The site on this target, an HPt domain-containing protein from Flavobacteriales, mixes greasy and charged chemistry. Its helices present nonpolar side chains such as Val13, Phe14, Ile24, Phe28 and Met64 alongside Tyr9, Arg31 and Arg63. A binder has to cover the nonpolar surface without stranding polar groups away from water.

Target sequence: MDKHYDLTYLHQVFHGQEAKVRRIVALFVARAEVLDRQMMSCIRQSRLFDLHPVATTLSAGVRMLGLTSLESLVQDIERCSKERVDMHRLPALVSQLHGSLNAVCQSMSQDLARS

Starting nanobody (VHH): QVQLVESGGGLVQAGGSLRLSCAASGNSLRYLAMGWYRQTPGSQRELVATIFGGGWFDAGNTNYVDSVKGRFTISGDNAKNTVYLQMSSLKPEDTAVYYCNLFAFDTSTGDFYQYWGQGTQVTVSS

Computed backbone of the complex, before any changes:
């Protein structure tokens, strides 16, 4: 099983409305690519405090779509940037998230195309 | 921005009942799920009950933690943007701060949002 996400929550929201679930997943994938670029930009420009709102936005989607492999990464980025602790870890955490998020989003896009 | 306001907490004897309310106000995002969590000092917030989707009047799309099944009922009133938690057969173990939680989605941006209320204290005396 190569699924990196769980749509149970969305299916409970949209019982019998599979097309709406698929649309929300597609919108999330497109948005996640934007948020990823914003976080990478924050790192390149040393705007580490700007990571917090971006990470918070991503975190809600991570939970809603059951992206469990990303949960601790996003939570660590969110905590470090909000609480201003262990901020030296942020470049590595964002780099890890970039790779993992791209892999998950590619998997979701492939599954949407085959279903 | 959405604000959540809880009410209805208080002190009650074991075996008693309380009804919690959570009113959502703010911009018109698509609400996906609304629910209740509870927390005692030194512990993480625990899910209590969730009601899903735009069928809040149709309360059949709900989940409960096992310890409250048969005793608590979550319901919604879409016209008032309000969710209720009817708590019956209360036990001292139900003593906690109860927090309202909302997941929402912005179809124009693709963003998910999670909001929390400020909490309401429920105390069940033996």
């Amino acid at each position: 099983m190569d699924k990196h996400y769980d749509l149970t929550y969305l299916h409970q929201v949209f019982h019998g409305q599979e097309a709406k679930v698929r649309r929300i997943v597609a919108l999330f994938v497109a948005r996640a690519e934007v948020l990823d670029r914003q976080m990478m930009s924050c790192i390149r420009q040393s705007r580490l405090f700007d990571l917090h709102p971006v990470a918070t936005t991503l975190s809600a989607g991570v939970r809603m779509l059951g992206l469990t492999s990303l949960e601790s990464l996003v939570q660590d980025i969110e905590r470090c940037s909000k609480e201003r602790v262990d901020m030296h870890r942020l470049p590595a955490l964002v780099s890890q998230l970039h790779g993992s998020l791209n892999a998950v989003c590619q998997s979701m896009s492939q599954d949407l195309a085959r279903s | 921005q959405v604000q959540l306001v809880e009410s209805g907490g208080g002190l009650v004897q074991a075996g008693g009942s309380l009804r919690l309310s959570c009113a959502a106000s703010g911009n018109s995002l698509r609400y996906l799920a609304m629910g209740w969590y509870r927390q005692t000092p030194g512990s993480q917030r625990e899910l209590v009950a969730t009601i899903f989707g735009g069928g809040w009047f149709d309360a059949g799309n709900t989940n409960y933690v096992d310890s409250v099944k048969g005793r608590f009922t979550i319901s919604g009133d879409n016209a008032k943007n309000t969710v209720y938690l009817q708590m019956s057969s209360l036990k001292p173990e139900d003593t906690a701060v109860y927090y309202c939680n909302l997941f929402a989605f912005d179809t124009s941006t693709g963003d998910f949002y999670q909001y929390w209320g400020q909490g309401t204290q429920v105390t069940v005396s033996s």

Numbering runs sequentially along each chain, with no antibody scheme. All structures and binding changes here are computed predictions, not observations. Each step is compared with the parent sequence, meaning the best design up to that point.

## Step 1: Q114E

The binder's Gln114, in CDR3, hydrogen-bonds to the target's Arg63. Changing it to glutamate gives a poorer predicted binder, and the mutation is dropped. The variant has no reliable modelled pose, so the contacts cannot explain why an acid beside an arginine fares worse.

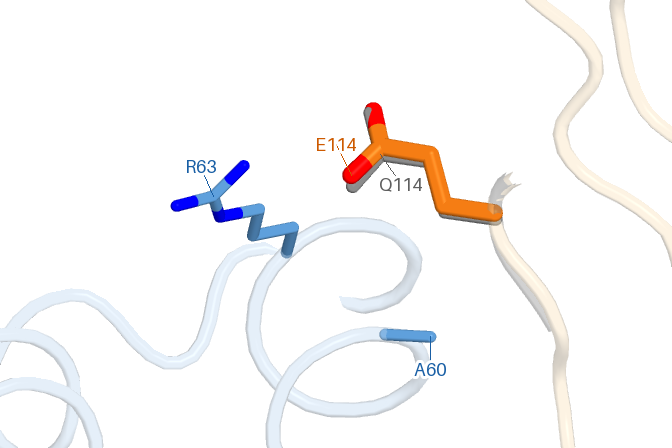
Q114E overlaid on the parent's pose near Ala60 and Arg63, with the old side chain gray, the new one orange and target residues blue. In every panel, a dashed line is a polar contact in that particular model; the text goes by what most predictions agree on, which may be fewer bonds.

## Step 2: F103K

Phe103 in CDR3 rests against the target's Tyr9, Ala60, Arg63 and Met64. Lysine here is predicted to be advantageous, and F103K joins the parent sequence.

Lys103 keeps Tyr9 and Met64 but gives up Ala60 and Arg63. In CDR1, Leu32 trades the target's Met64 for Tyr9, while the binder's Arg30 leaves the target's Phe14 and the like-charged Lys20. The lysine's hydrocarbon stem probably supplies enough packing, and the benefit may come partly from the relieved repulsion.

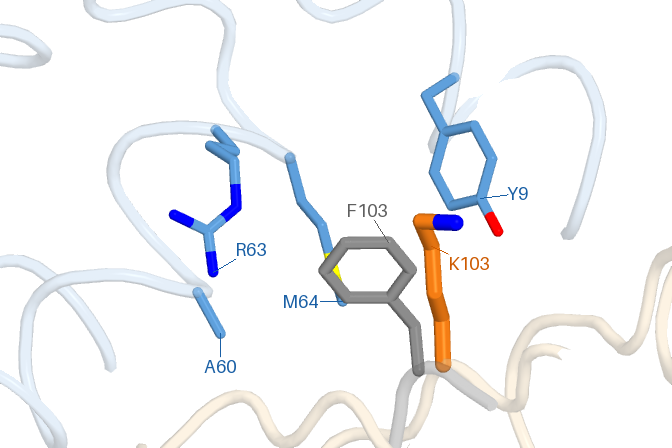
F103K with the target's Tyr9, Ala60, Arg63 and Met64.

## Step 3: F112W

Phe112 in CDR3 sits in a pocket formed by the target's Ile24, Phe28, Ala60, Gly61, Met64 and Leu65. Tryptophan is predicted to be very damaging and is not kept. No dependable pose emerges; the larger double ring may not fit the space.

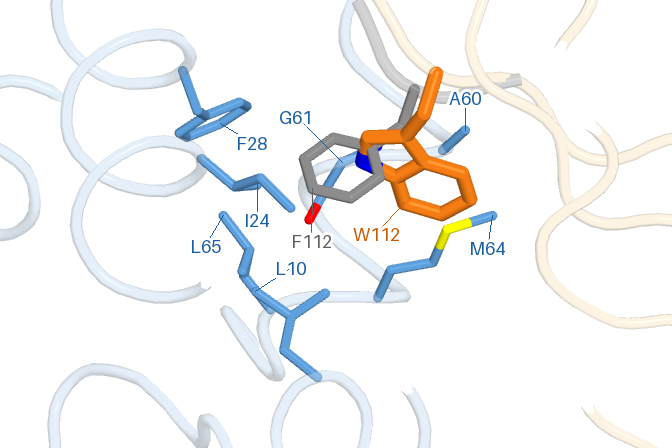
F112W superimposed on the parent's pose, with target residues including Ile24, Phe28, Met64 and Leu65.

## Step 4: F105M

The ring of Phe105, also in CDR3, lies against the target's Ile24 and Leu27. Methionine is expected to reduce affinity sharply, so phenylalanine stays. The variant's placement is uncertain. Although methionine is nonpolar, its flexible chain may cover this patch less well than a flat, rigid ring.

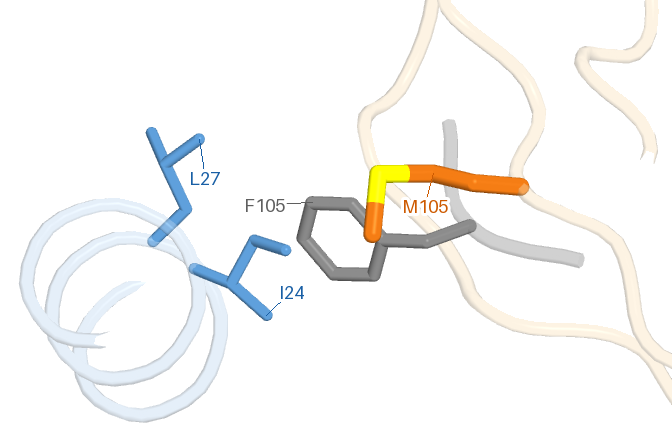
F105M laid over the parent's pose beside the target's Ile24 and Leu27.

## Step 5: L32N

Leu32 in CDR1 contacts the target's Tyr9, Val13 and Phe14. With asparagine, the design is a much poorer predicted binder and is set aside. It cannot be positioned with confidence. An amide of roughly leucine's size would plausibly lose hydrophobic contact and pay a price for leaving water.

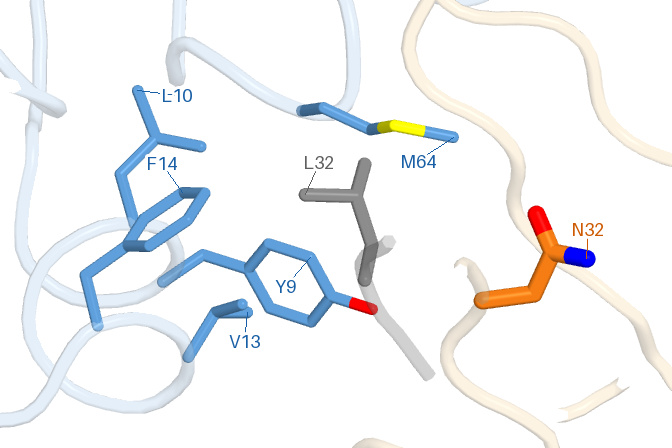
L32N on the parent's pose, with target residues including Tyr9, Val13 and Phe14.

## Step 6: F112L

Leucine replaces the binder's Phe112 in the pocket around the target's Phe28 and Met64. This is expected to hurt badly, and the parent sequence stands. No trustworthy complex is modelled. With both a larger and a smaller hydrophobic residue losing, the pocket appears to select for size and shape.

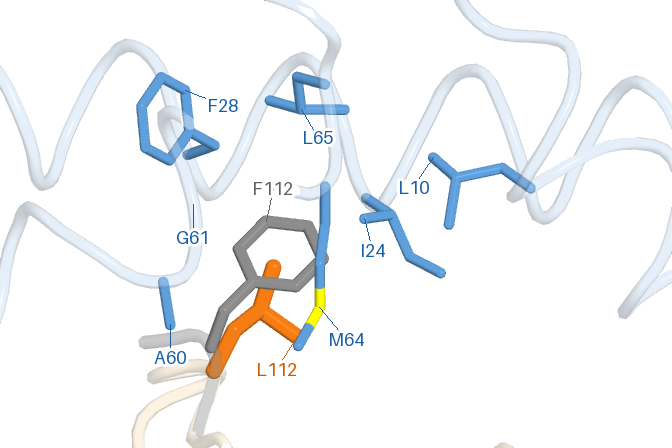
L112 from F112L overlaid on the parent's pose, among target residues including Phe28, Met64 and Leu65.

## Step 7: L32I

The binder's Leu32, next to the target's Tyr9, Val13 and Phe14, becomes its isomer isoleucine. The swap is predicted to be highly harmful and is discarded. The binding mode is unresolved, but polarity cannot be the cause this time. Isoleucine branches closer to the backbone, which suggests that the position needs leucine's shape as well as its nonpolar character.

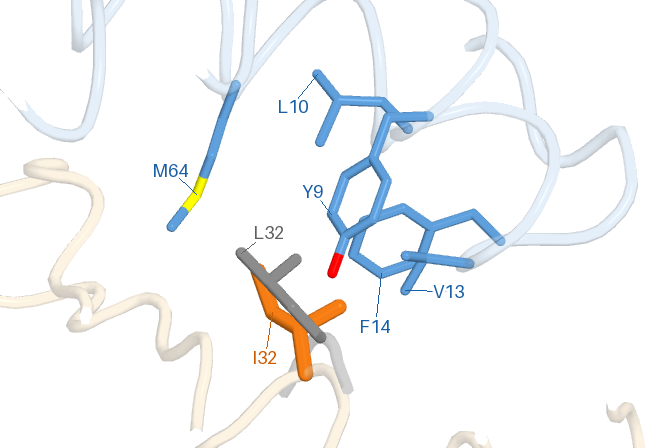
L32I placed on the parent's pose, with target residues including Tyr9, Val13 and Phe14.

## Step 8: T109K

Thr109 in CDR3 only grazes the target's Arg31. Lysine is expected to reduce affinity greatly and is not carried forward. The variant lacks a credible pose. Repulsion from Arg31 is one possibility, though so slight an original contact says little about so large a loss.

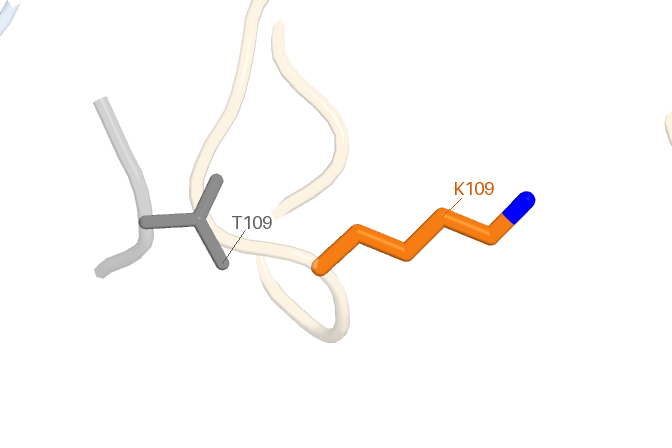
T109K overlaid on the parent's pose, with no target residue near enough to draw.

## Step 9: Y31M

The binder's Tyr31, in CDR1, makes no consistent contact with the target. Methionine is predicted to be tolerated, with about the same result as the parent sequence, which is retained.

Met31 makes no lasting contact either, probably why the swap matters little. Its neighbours shift: the binder's Arg30 again approaches the target's Lys20, and Leu32 loses the target's Tyr9.

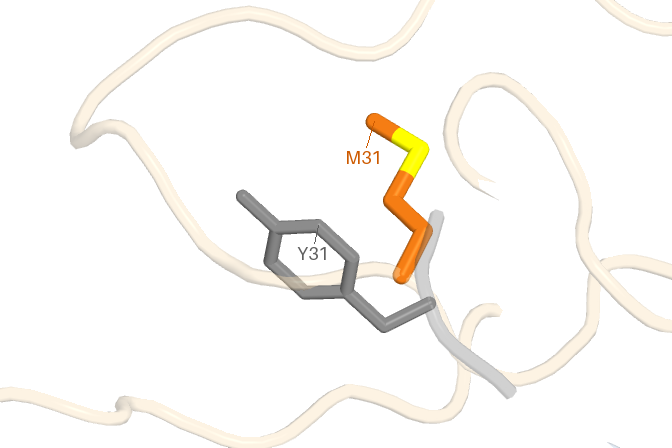
Y31M, with no target residue within drawing range.

## Step 10: T107V

Thr107 in CDR3 brushes the target's Leu27. Valine makes a far poorer predicted binder, so threonine remains. The modelled placement is unreliable, and the faint original contact does not explain the loss. Since valine essentially swaps a hydroxyl for a methyl, that hydroxyl may help shape or solvate the loop.

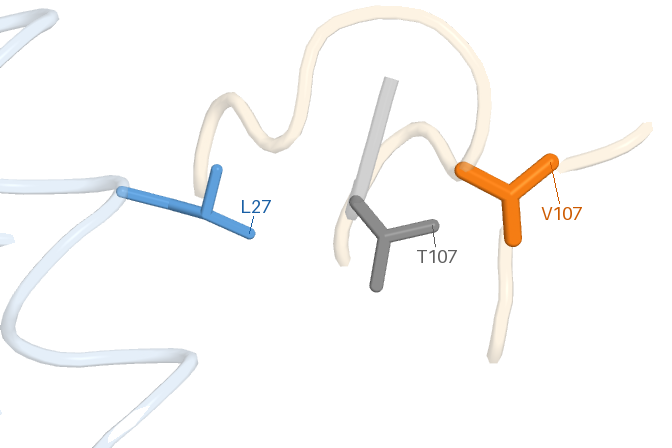
T107V superimposed on the parent's pose near the target's Leu27.

## Step 11: D111L

Asp111 in CDR3 forms a salt bridge with the target's Arg31 and lies against both it and Thr57. Leucine is predicted to be severely damaging and is rejected. No clear pose is found. The likely cost is the salt bridge, since leucine offers the arginine neither a countercharge nor a hydrogen-bond acceptor.

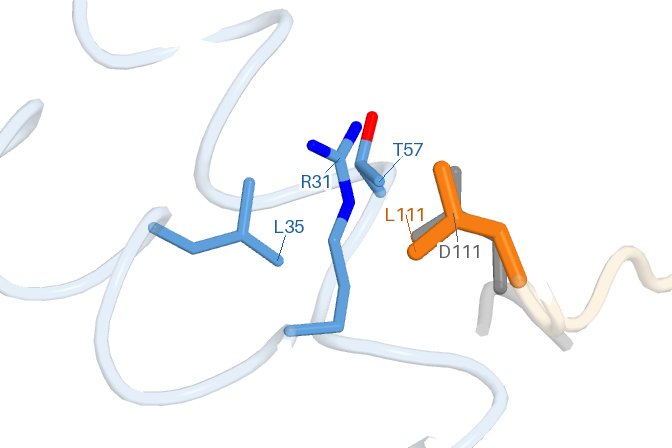
D111L laid over the parent's pose with the target's Arg31, Leu35 and Thr57.

## Step 12: G110Y

Gly110 in CDR3 makes glancing contact with the target's Leu27, Phe28 and Arg31. Tyrosine is expected to hurt a great deal, and glycine is kept. The variant does not settle into a convincing complex. There may be no room for a ring, or the loop may need a backbone bend that glycine adopts most easily.

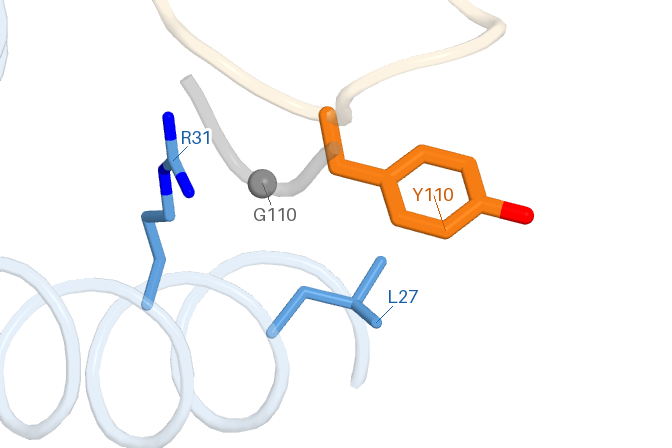
G110Y on the parent's pose beside the target's Leu27 and Arg31.

## Step 13: Q114E

In the parent sequence carrying F103K, Gln114 only skims the target's Ala60, Arg63 and Met64. Glutamate is now expected to enhance affinity, and Q114E is carried forward.

Glu114 forms a salt bridge with the target's Arg63. The same mutation lost in step 1, and the backgrounds differ only at binder position 103. Removing the phenylalanine may have freed Arg63 to pair with an acid, or Lys103 may make a negative charge more welcome. The glutamine also no longer has a hydrogen bond to lose.

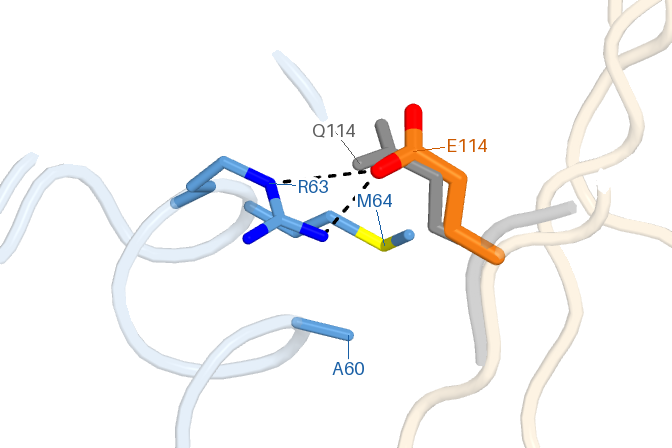
Q114E with the target's Ala60, Arg63 and Met64.

## Step 14: F112V

The binder's Phe112, still enclosed by the pocket that includes the target's Ile24, Phe28 and Leu65, becomes valine. The mutation is predicted to be very harmful and is left behind. Its pose is indeterminate. Valine is shorter even than leucine and would probably leave much of the pocket empty.

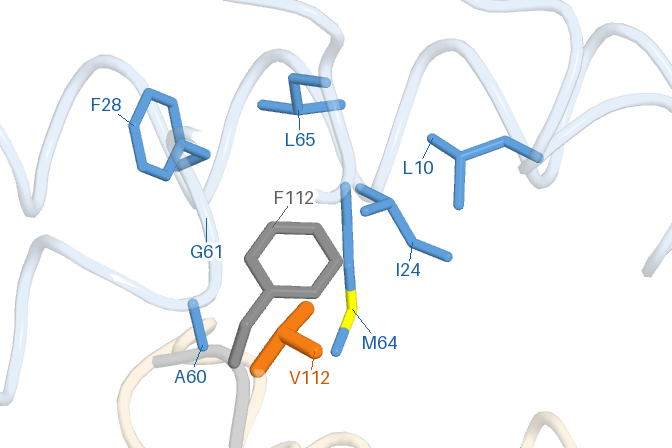
F112V overlaid on the parent's pose, with target residues including Ile24, Phe28 and Leu65.

## Step 15: F105R

Arginine takes the place of the binder's Phe105, which covers the target's Ile24 and Leu27. A steep drop in affinity is expected, so the parent sequence is unchanged. The complex cannot be modelled reliably. Like methionine, arginine lacks the aromatic ring this patch seems to prefer, and it also brings a charge to a nonpolar surface.

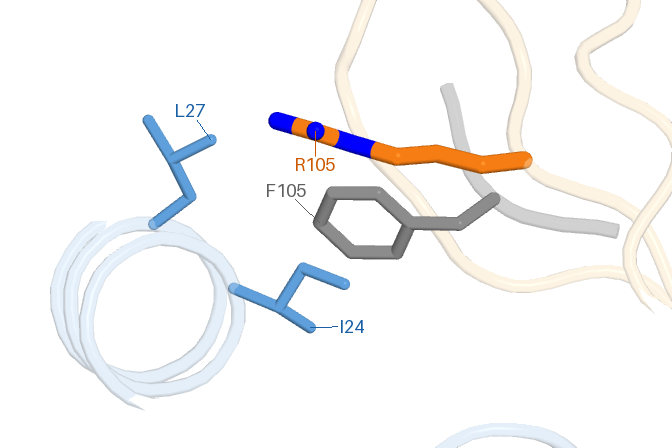
F105R placed on the parent's pose next to the target's Ile24 and Leu27.

## Step 16: A33S

Ala33 in CDR1 has only marginal contact with the target's Tyr9. Serine gives a much better predicted binder, and A33S enters the parent sequence.

Ser33 hydrogen-bonds to Tyr9 and sits snugly against it. The added hydroxyl probably turns a loose contact into a directional one while adding very little bulk.

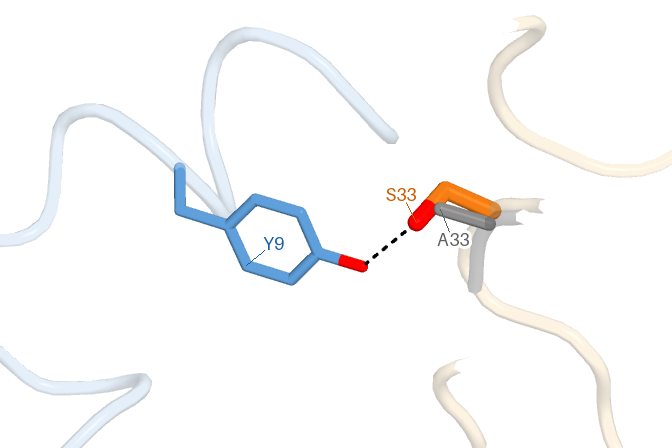
A33S with the target's Tyr9.

## Step 17: F112V

With Ser33 in place, valine again replaces the binder's Phe112 in the pocket around the target's Phe28, Met64 and Leu65. It is once more predicted to be very damaging and is not adopted. No secure pose results, which suggests that the new CDR1 hydrogen bond cannot make up for an underfilled pocket.

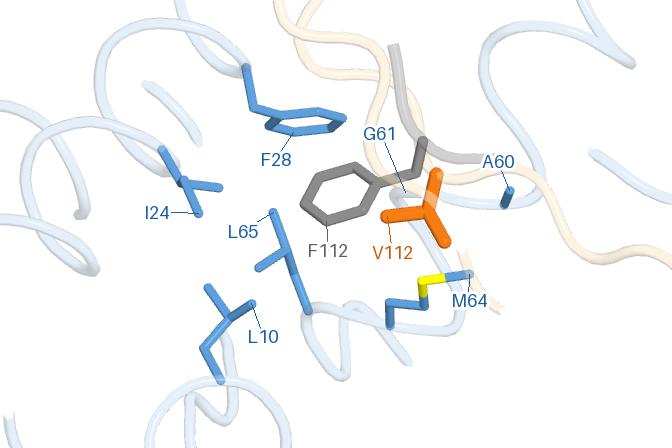
F112V superimposed on the parent's pose, with target residues including Phe28, Met64 and Leu65.

## The resulting design

The best design is A33S+F103K+Q114E, a far better predicted binder than the starting nanobody, with a confidently modelled interface.

Final sequence: QVQLVESGGGLVQAGGSLRLSCAASGNSLRYLSMGWYRQTPGSQRELVATIFGGGWFDAGNTNYVDSVKGRFTISGDNAKNTVYLQMSSLKPEDTAVYYCNLKAFDTSTGDFYEYWGQGTQVTVSS

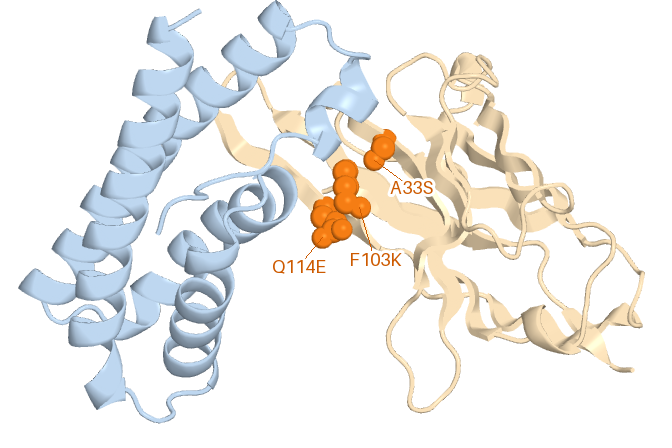
The whole final complex, with the target pale blue, the binder pale orange and the side chains changed by A33S+F103K+Q114E as orange spheres.

## What this target wants

The predictions favor a closely fitted hydrophobic centre. The binder's Phe112 fills the pocket around the target's Phe28, Met64 and Leu65, Phe105 covers the target's Ile24 and Leu27, and Leu32 meets its Tyr9, Val13 and Phe14. Every replacement tried at these positions is predicted to be very damaging, even the nonpolar ones, so shape seems to matter as much as greasiness.

Around that centre, the predictions favor matched polar partners: the binder's Asp111 for the target's Arg31, a small hydroxyl at binder position 33 for Tyr9, and Glu114 for Arg63. That glutamate is expected to help only once lysine has replaced phenylalanine at position 103, where it lies against the target's Tyr9 and Met64. The binder's Phe52 in CDR2 also contacts the target's Tyr9, Gln12 and Val13, and framework Asn61 ends up hydrogen-bonded to its His15, but neither was varied.

The predictions argue against resizing the hydrophobic anchors, putting polar groups in their place or removing the acid facing Arg31. Light contact is also no guarantee of freedom: valine at 107, lysine at 109 and tyrosine at 110 in CDR3 are each expected to hurt greatly, whereas methionine at position 31 in CDR1 is predicted to be harmless.